Designing a minibinder for a cupin domain from Serratia fonticola

An arginine stands out on this Serratia fonticola cupin domain, a positive charge beside a patch of aromatic and aliphatic side chains. An 87-residue helical minibinder is modelled against that site. Nothing here is measured in a lab: every structure and outcome is a computed prediction.

Target sequence: MRNTLLDPYEDIPRIAVVTANDHPASSTFPSHTHRRSQFAYAASGTISVFTARENLVVPPQRACWIPAGIDHEMHMRGPVTMLNAFFTPDAARAAGLPDGCRVIGVSPCYKTC

Starting binder: MLKLSEKQRDYALKMGFYYAVKEAEDIPLDEEIVKSLFGIKNEETYKKVKALLDEFYEALNKTDDPEEFAKIIKKYLEKVKKILASQ

In silico complex, binder last:
Amino acid sequence: MRNTLLDPYEDIPRIAVVTANDHPASSTFPSHTHRRSQFAYAASGTISVFTARENLVVPPQRACWIPAGIDHEMHMRGPVTMLNAFFTPDAARAAGLPDGCRVIGVSPCYKTC
Amino acid sequence: MLKLSEKQRDYALKMGFYYAVKEAEDIPLDEEIVKSLFGIKNEETYKKVKALLDEFYEALNKTDDPEEFAKIIKKYLEKVKKILASQ
Repeated sequence: MRNTLLDPYEDIPRIAVVTANDHPASSTFPSHTHRRSQFAYAASGTISVFTARENLVVPPQRACWIPAGIDHEMHMRGPVTMLNAFFTPDAARAAGLPDGCRVIGVSPCYKTC
Repeated sequence: MLKLSEKQRDYALKMGFYYAVKEAEDIPLDEEIVKSLFGIKNEETYKKVKALLDEFYEALNKTDDPEEFAKIIKKYLEKVKKILASQ
């Protein structure tokens, strides 16, 4: 079971740091923040993400984006395998990436319907 | 700063994720994840997109300049988008 944390790698001089985690059903990752922006991919399972301004649901085989500095909490609805990429703020800004949270690859029909 | 539409930003994020996982080396990025992430419908398209993503990875590793990152991202984003549009 993989359980790699960002904390020891946050200041490594690389554009991105990747972690992989296997979380049991109904587990929670308590509210936290980090200096890197986060792309979180749900390889299996569903992740609920809670922030001060919005709540997101990440279905299996979808991802969410959480900009640097935003406090967030994650709840695993079932067993979750999560892959995370943590980007430096400079690289995210240079690439024109969003400054707000969002779910990636969600169909417009799904959101409307 | 690179000017991207909302849809282009999604592609840039997905390409950035590919870069990050490939850089990690000890975390597999299997074909199913790549197909799901980019909406790839067939094996021929997968092979073309993967080749472009690997070129993108190599190109990004040649520079530390943020202005070059933006140019490389835009270049490969348009190539990947074209391939996906033709599947």

The arginine is target Arg102, which starts out in salt bridges with binder Glu6 and Asp10. Further along the binder's first helix, Leu13, Phe17, Ala20 and Ala24 lie against the hydrophobic patch. From here on, target residues are always marked as such, and all others belong to the binder. Each mutant is made from, and compared with, the parent, meaning the best design so far.

1. Q: How would you characterise the effect of p.Phe17Glu/p.Ala24Ser on binding? A: Unfavourable: predicted binding suffers, and the parent stays. In the parent, Phe17 nestles among target Phe39, Tyr41, Leu83 and Ala85, while Ala24 rests on target Val18. The mutant cannot be placed reliably on the target. Burying a carboxylate among hydrophobic groups is probably costly, but both swaps add polarity and their effects cannot be separated.

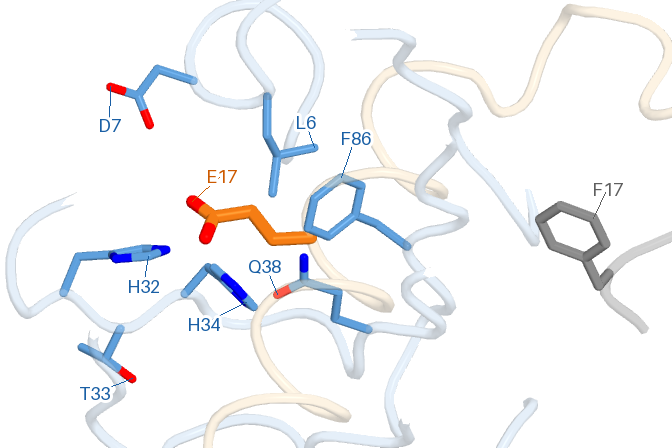
The p.Phe17Glu swap, with the mutant laid onto the parent's pose, shows the old side chain in gray, the new in orange and target residues, including His32, Gln38 and Phe86, in blue. These views use one predicted model apiece and draw its polar contacts as dashes; only those that persist from model to model count as bonds in the text.

2. Q: Relative to the parent, is p.Asp10Glu a tighter or a looser binder? A: Neither; predicted affinity is about the same, and the swap is not kept. The longer acid preserves the salt bridge to target Arg102 and also reaches target Ile104. Elsewhere, Glu23 pairs with target Arg14. These extra contacts bring no clear benefit.

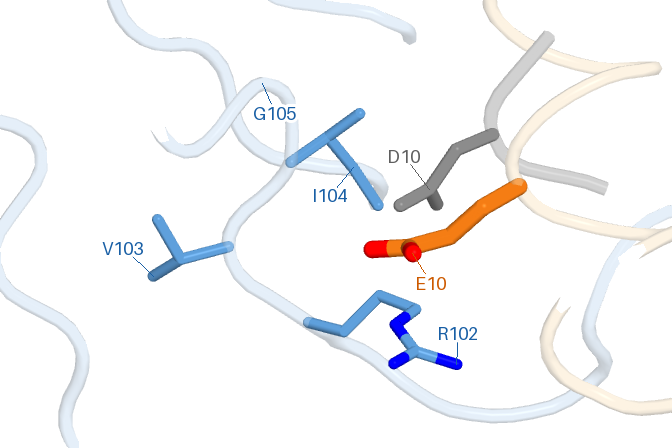
The p.Asp10Glu swap with target Arg102, Val103, Ile104 and Gly105.

3. Q: What's the likely effect of p.Tyr19Arg/p.Phe69Val? A: A predicted loss in binding, so the parent stands. Phe69, in the fourth helix, leans on target Ile15, which Tyr19 in the first helix only grazes. With both rings gone, no dependable binding position emerges. The pair may cover that isoleucine or brace the binder's own helices, and either swap could be responsible.

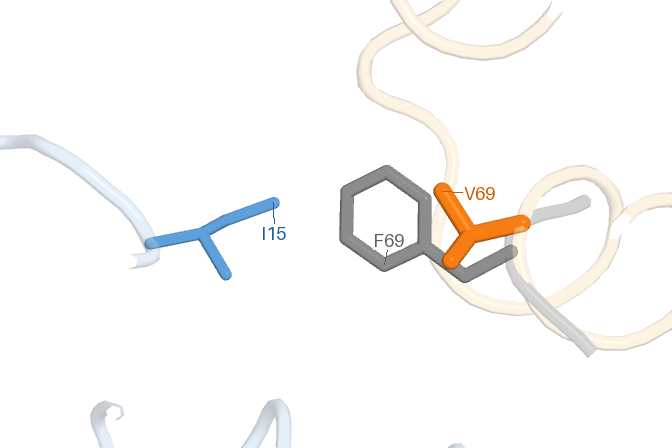
The p.Phe69Val swap with target Ile15.

4. Q: Does p.Phe17Trp/p.Val21Tyr bind less or more avidly than the parent? A: About equally avidly, by prediction, and neither swap is kept. Trp17 retains only target Phe39 from the phenylalanine's partners. Where Val21, a helical turn away, merely brushes target Val18, Tyr21 lies against target Val18, Leu83 and Asn84 and hydrogen-bonds to the backbone of target Thr19 and Asn84. Leu37 also meets target Tyr41, while Arg9 loses its hydrogen bond to the backbone of target Gly96. Gains and losses plausibly cancel.

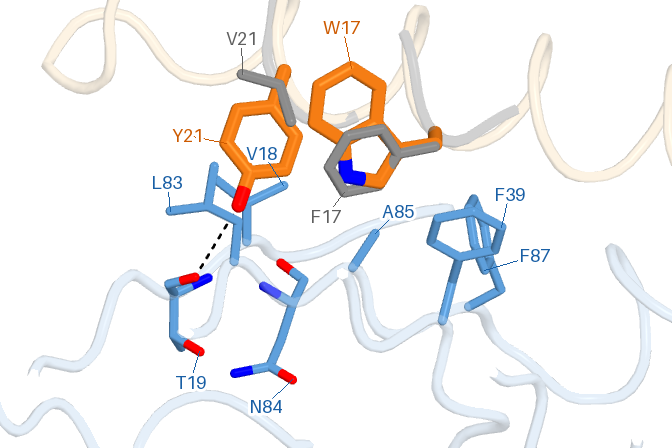
The p.Phe17Trp/p.Val21Tyr swaps with target residues including Val18, Thr19, Phe39, Leu83 and Asn84.

5. Q: How would you characterise the effect of p.Phe17Arg? A: Unfavourable: modelled binding suffers, and the parent is unchanged. The ring's contacts with target Phe39, Tyr41, Leu83 and Ala85 give way to an uncertain complex. This swap comes alone, so changing position 17 is enough to do harm. The likely reason is that a charged guanidinium group is poorly accommodated in a hydrophobic hollow.

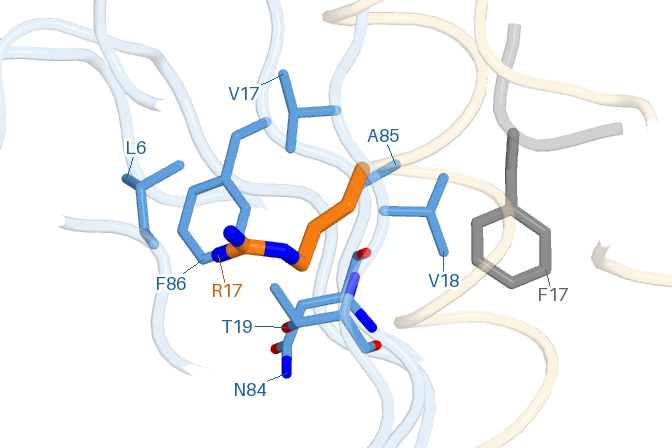
The p.Phe17Arg swap, with the mutant laid onto the parent's pose, and target residues including Val18, Asn84 and Ala85.

6. Q: Is p.Phe17Arg/p.Ser36Leu a tighter or a looser binder than the parent? A: Looser, as computed, and it is set aside. Ser36, in the second helix, hydrogen-bonds to the backbone of target Gln61, which a leucine side chain cannot do. The mutant finds no convincing fit. Since Arg17 alone already has that effect, little can be learned about Leu36 except that it offers no rescue.

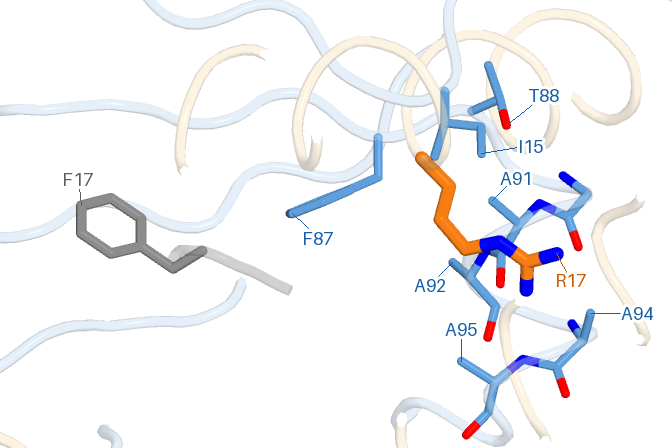
The p.Phe17Arg swap, with this mutant overlaid on the parent's pose, and target residues including Ile15, Phe87 and Ala95.

7. Q: What's the likely effect of p.Ala20Phe/p.Pro66Arg? A: A loss in predicted binding; the parent stays. The small Ala20 sits against target Phe87, and Pro66 in the fourth helix skims target Ala94. The mutant's placement is too uncertain to read contacts from. A phenyl ring may be too bulky for the space a methyl group fills, though the new arginine could also contribute.

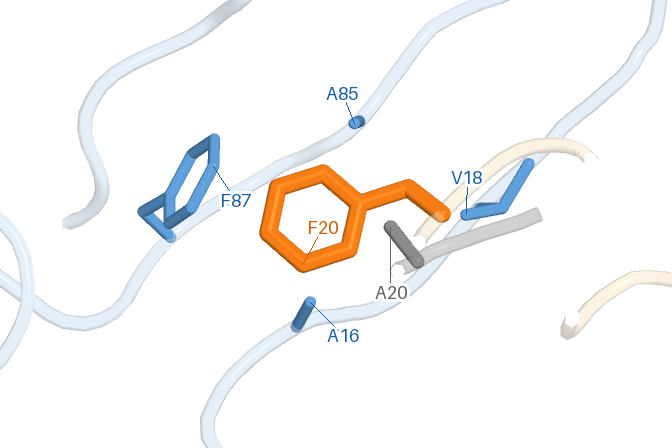
The p.Ala20Phe swap with target Ala16, Val18, Ala85 and Phe87.

8. Q: Can you tell whether p.Ala20Leu/p.Ala24Glu binds less or more avidly than the parent? A: Less avidly in the prediction, so both swaps are dropped. The parent's alanines face target Phe87 and Val18, respectively, and without them no well-defined complex appears. Crowding at position 20 would fit this mutant and the previous one, but an acid facing a valine is another plausible cause.

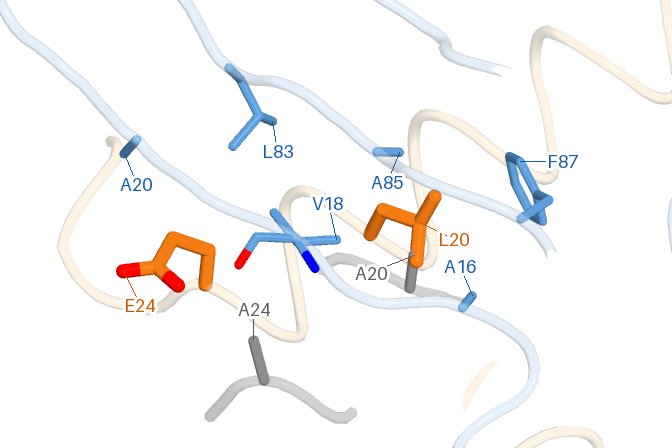
The p.Ala20Leu/p.Ala24Glu swaps with target residues including Val18, Leu83 and Phe87.

9. Q: How would you describe the effect of p.Lys3Asn/p.Phe17Lys on binding? A: Unfavourable: binding is expected to suffer, and the parent remains. Lys3, in the opening loop, has no lasting contact with the target, whereas Phe17 sits in the hydrophobic patch. The mutant has no trustworthy docking position. Lys17 is the likelier cause, in keeping with the other charged replacements there, though it is not tested alone.

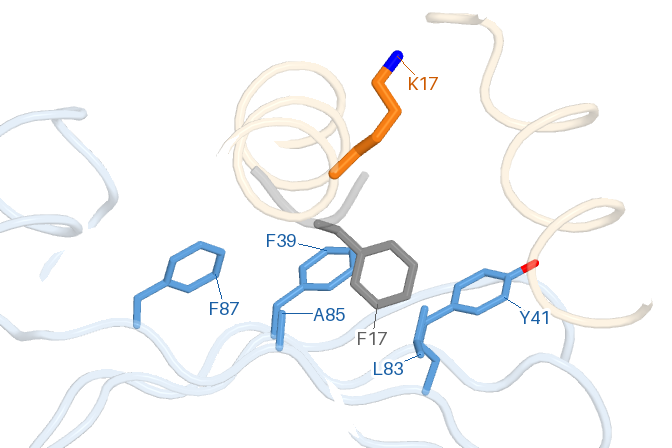
The p.Phe17Lys swap with target Phe39, Tyr41, Leu83, Ala85 and Phe87.

10. Q: Relative to the parent, is p.Arg9His a tighter or a looser binder? A: Tighter, by prediction, and it becomes the parent. In the first helix, Arg9 lies against target Pro98 and hydrogen-bonds to the backbone of target Gly96. His9 keeps both interactions and adds a hydrogen bond to target Arg102. The gain may come from that bond, from removing a positive charge near the target's arginine, or from both.

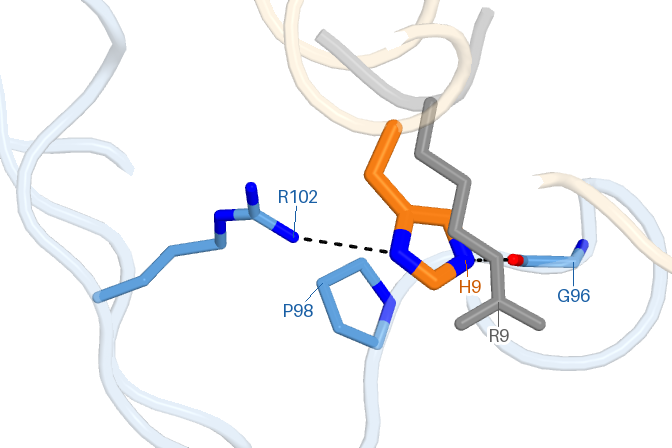
The p.Arg9His swap with target Gly96, Pro98 and Arg102.

11. Q: What's the likely effect of p.Leu13Phe/p.Lys41Tyr? A: A computed loss in binding, so the His9 parent stays. Leu13 is tucked among target Phe39, Trp65, Leu97, Pro98 and Ile104, while Lys41, in a loop, has no regular partner on the target. No reliable arrangement is found for the mutant. The pocket may be too snug for a rigid aromatic ring, although a part for Tyr41 cannot be excluded.

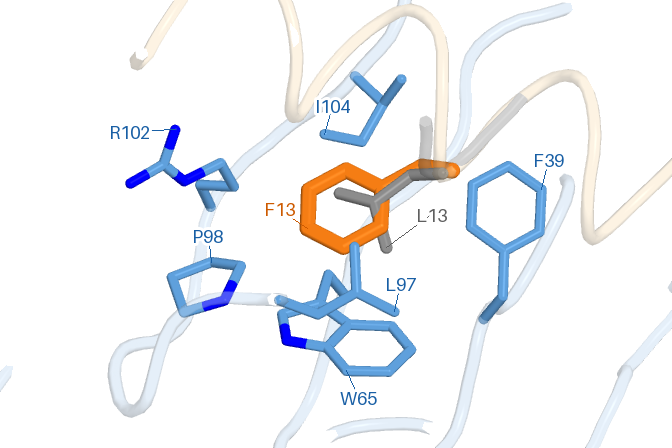
The p.Leu13Phe swap with target residues including Phe39, Trp65, Leu97 and Ile104.

12. Q: Does p.Asp10Leu/p.Phe17Trp bind less or more avidly than the parent? A: Less avidly, as modelled, and it is not kept. In this parent, Asp10 pairs with target Arg102, touches target Ile104 and hydrogen-bonds to the backbone of target Gly105. Leucine's side chain can make neither polar interaction, and the complex becomes uncertain. Trp17 is tolerated in mutant 4, but there it has Tyr21 alongside, so either swap could be at fault here.

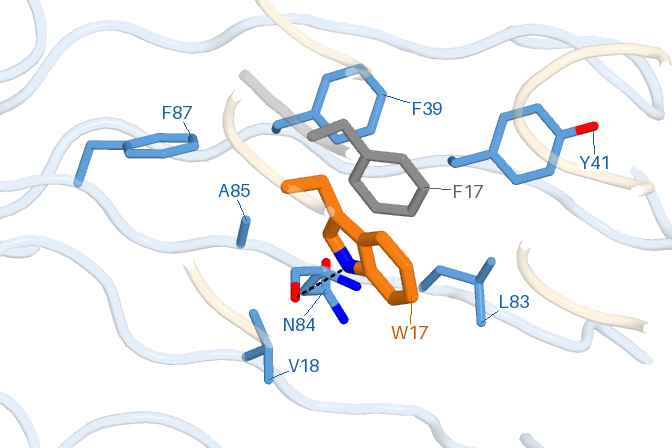
The p.Phe17Trp swap with target residues including Phe39, Tyr41, Leu83 and Ala85.

13. Q: How would you characterise the effect of p.Tyr19Trp/p.Ile33Met? A: Strongly favourable: predicted binding improves greatly, and both swaps enter the parent. Tyr19 has no steady hold on the target, but the larger Trp19 settles against target Ile15. In the second helix, Met33 meets target Tyr41 as isoleucine does. Asp26 gains a hydrogen bond to the backbone of target Met1, and His9 loses its bond to target Gly96. Better hydrophobic coverage is a reasonable explanation, though neither swap can be credited alone.

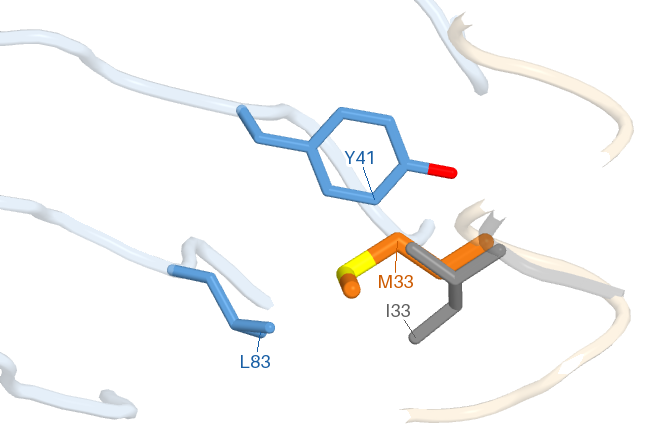
The p.Ile33Met swap with target Tyr41 and Leu83.

14. Q: Relative to this parent, is p.Asp10Glu a tighter or a looser binder? A: Far looser in the prediction, so Asp10 stays. Glu10 keeps the contacts with target Ile104 and Gly105 but loses the salt bridge to target Arg102. Phe17 gives up target Leu83 to Ile27, Asp26 lets go of target Met1, and His9 regains its bond to target Gly96. The same swap is neutral in mutant 2, where the bridge survives, which suggests that tolerance for the extra methylene depends on the surrounding design.

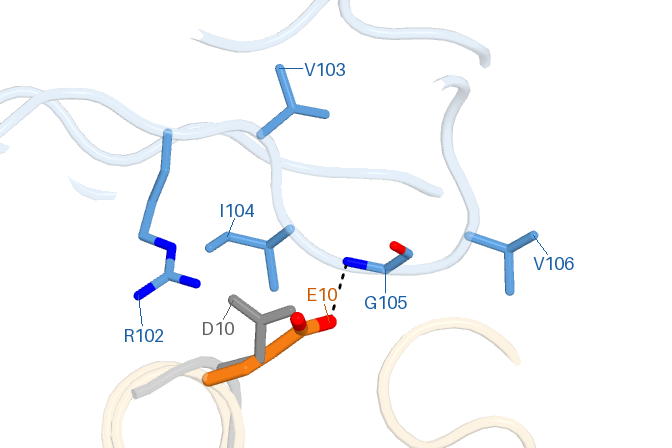
The p.Asp10Glu swap with target residues Arg102 through Val106.

15. Q: What's the likely effect of p.His9Gln/p.Glu23Gln? A: A predicted gain in binding, making this the new parent. Gln9 preserves histidine's contact with target Pro98 and its hydrogen bond to target Arg102. Late in the first helix, Glu23 hardly reaches target Arg14, whereas Gln23 hydrogen-bonds to it through both backbone and side chain, and also to the backbone of target Ala16. These bonds may outweigh the loss of the Glu6 salt bridge and of the contacts of Asp10 with target Ile104 and Leu13 with target Arg102. The swaps' separate shares are unknown.

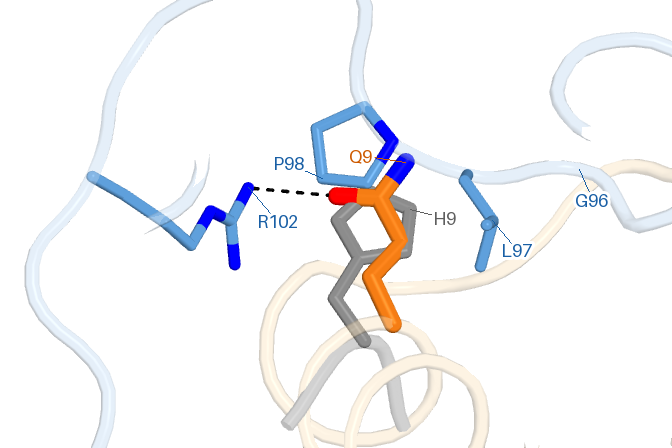
The p.His9Gln swap with target Gly96, Leu97, Pro98 and Arg102.

16. Q: Can you tell whether p.Lys41Glu binds less or more avidly than the parent? A: About equally avidly, as computed, and Lys41 is retained. This loop lysine only brushes target Cys109, and the glutamate makes no persistent contact. Reversing the charge probably matters little because the position lies at the fringe of the interface.

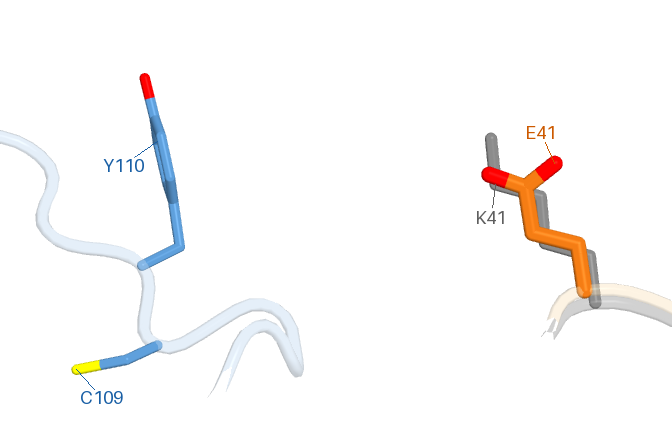
The p.Lys41Glu swap with target Cys109 and Tyr110.

17. Q: How would you describe the effect of p.Gln9Met/p.Leu84Ala on binding? A: Strongly unfavourable: predicted binding falls sharply, and the parent stands. Met9 still lies against target Pro98 but loses the hydrogen bond to target Arg102. The Glu6 salt bridge returns, while Asp26 parts from target Met1. Position 84, in the fourth helix, has no stable target contact before or after. The missing polar group at position 9 may explain the fall, but shrinking Leu84 could also unsettle the binder's fold.

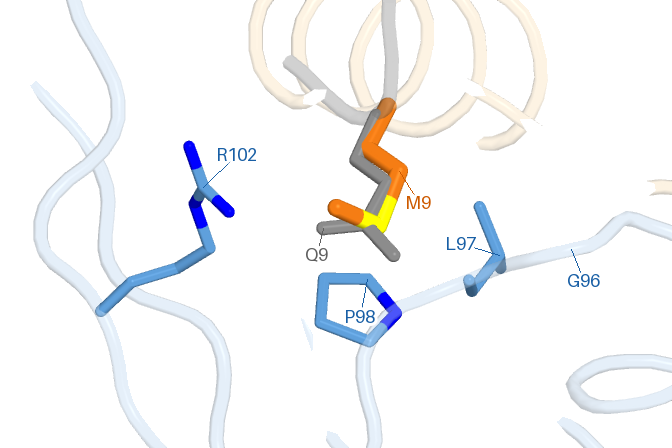
The p.Gln9Met swap with target Gly96, Leu97, Pro98 and Arg102.

18. Q: Is p.Leu4His/p.Leu84Trp a tighter or a looser binder than the parent? A: Looser, by prediction, and neither swap is kept. Leu4, in the opening loop, rests on target Gly96; His4 does not, and position 84 stays out of contact. Asp26 and Ser36 lose hydrogen bonds to target Met1 and Tyr41, respectively, and Ile27 leaves target Val18. Meanwhile Glu6 regains its salt bridge, and Asp10 its contacts with target Ile104 and Gly105. The scattered changes suggest a shift in how the binder sits, which either swap might cause.

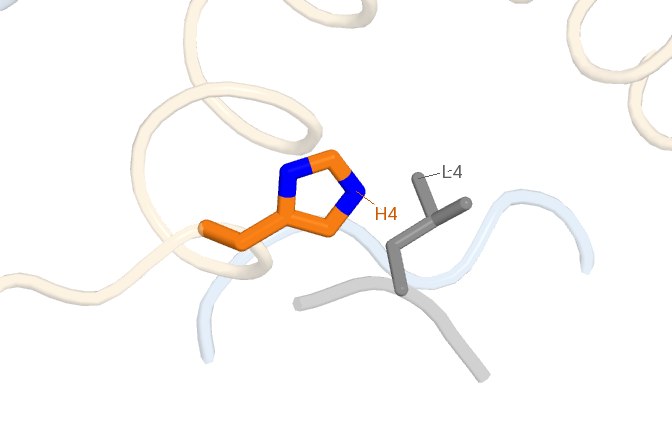
The p.Leu4His swap, with the parent laid onto the mutant's pose and no target residue near enough to draw.

The best design overall is mutant 15, which carries p.Arg9Gln/p.Tyr19Trp/p.Glu23Gln/p.Ile33Met relative to the start. Its predicted binding is far better than the starting binder's, and its interface is modelled with confidence.

Final binder: MLKLSEKQQDYALKMGFYWAVKQAEDIPLDEEMVKSLFGIKNEETYKKVKALLDEFYEALNKTDDPEEFAKIIKKYLEKVKKILASQ

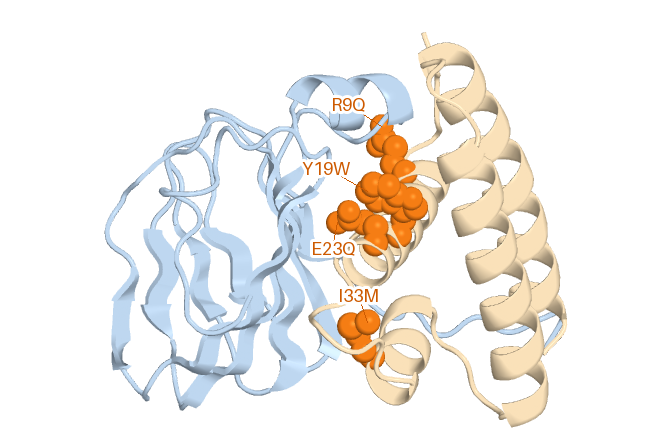
The whole final complex, with the target in pale blue, the binder in pale orange and side chains that differ from the start as orange spheres.

For this target, the predictions favour a helix with a closely fitted hydrophobic face. Leu13 fills the pocket around target Phe39, Trp65 and Ile104, and Phe17 lies among target Phe39, Tyr41, Leu83 and Ala85. Small alanines at 20 and 24 appear to suit target Phe87 and Val18. On the flanks, Trp19 against target Ile15 and Met33 against target Tyr41 are favoured as a pair.

Around that core, they favour well-placed polar groups: aspartate at 10 to pair with target Arg102, histidine or glutamine at 9 to hydrogen-bond to the same arginine, and, alongside Gln9, glutamine at 23 to engage target Arg14 and Ala16.

They argue most consistently against a charge at 17, and strongly against lengthening Asp10 in a design carrying His9, Trp19 and Met33. With less certainty, because the swaps come in pairs, they also discourage extra bulk at 13 or 20, polarity at 24, a nonpolar side chain at 9 or 10, removing the rings at 19 and 69, and replacing Leu4 or Leu84.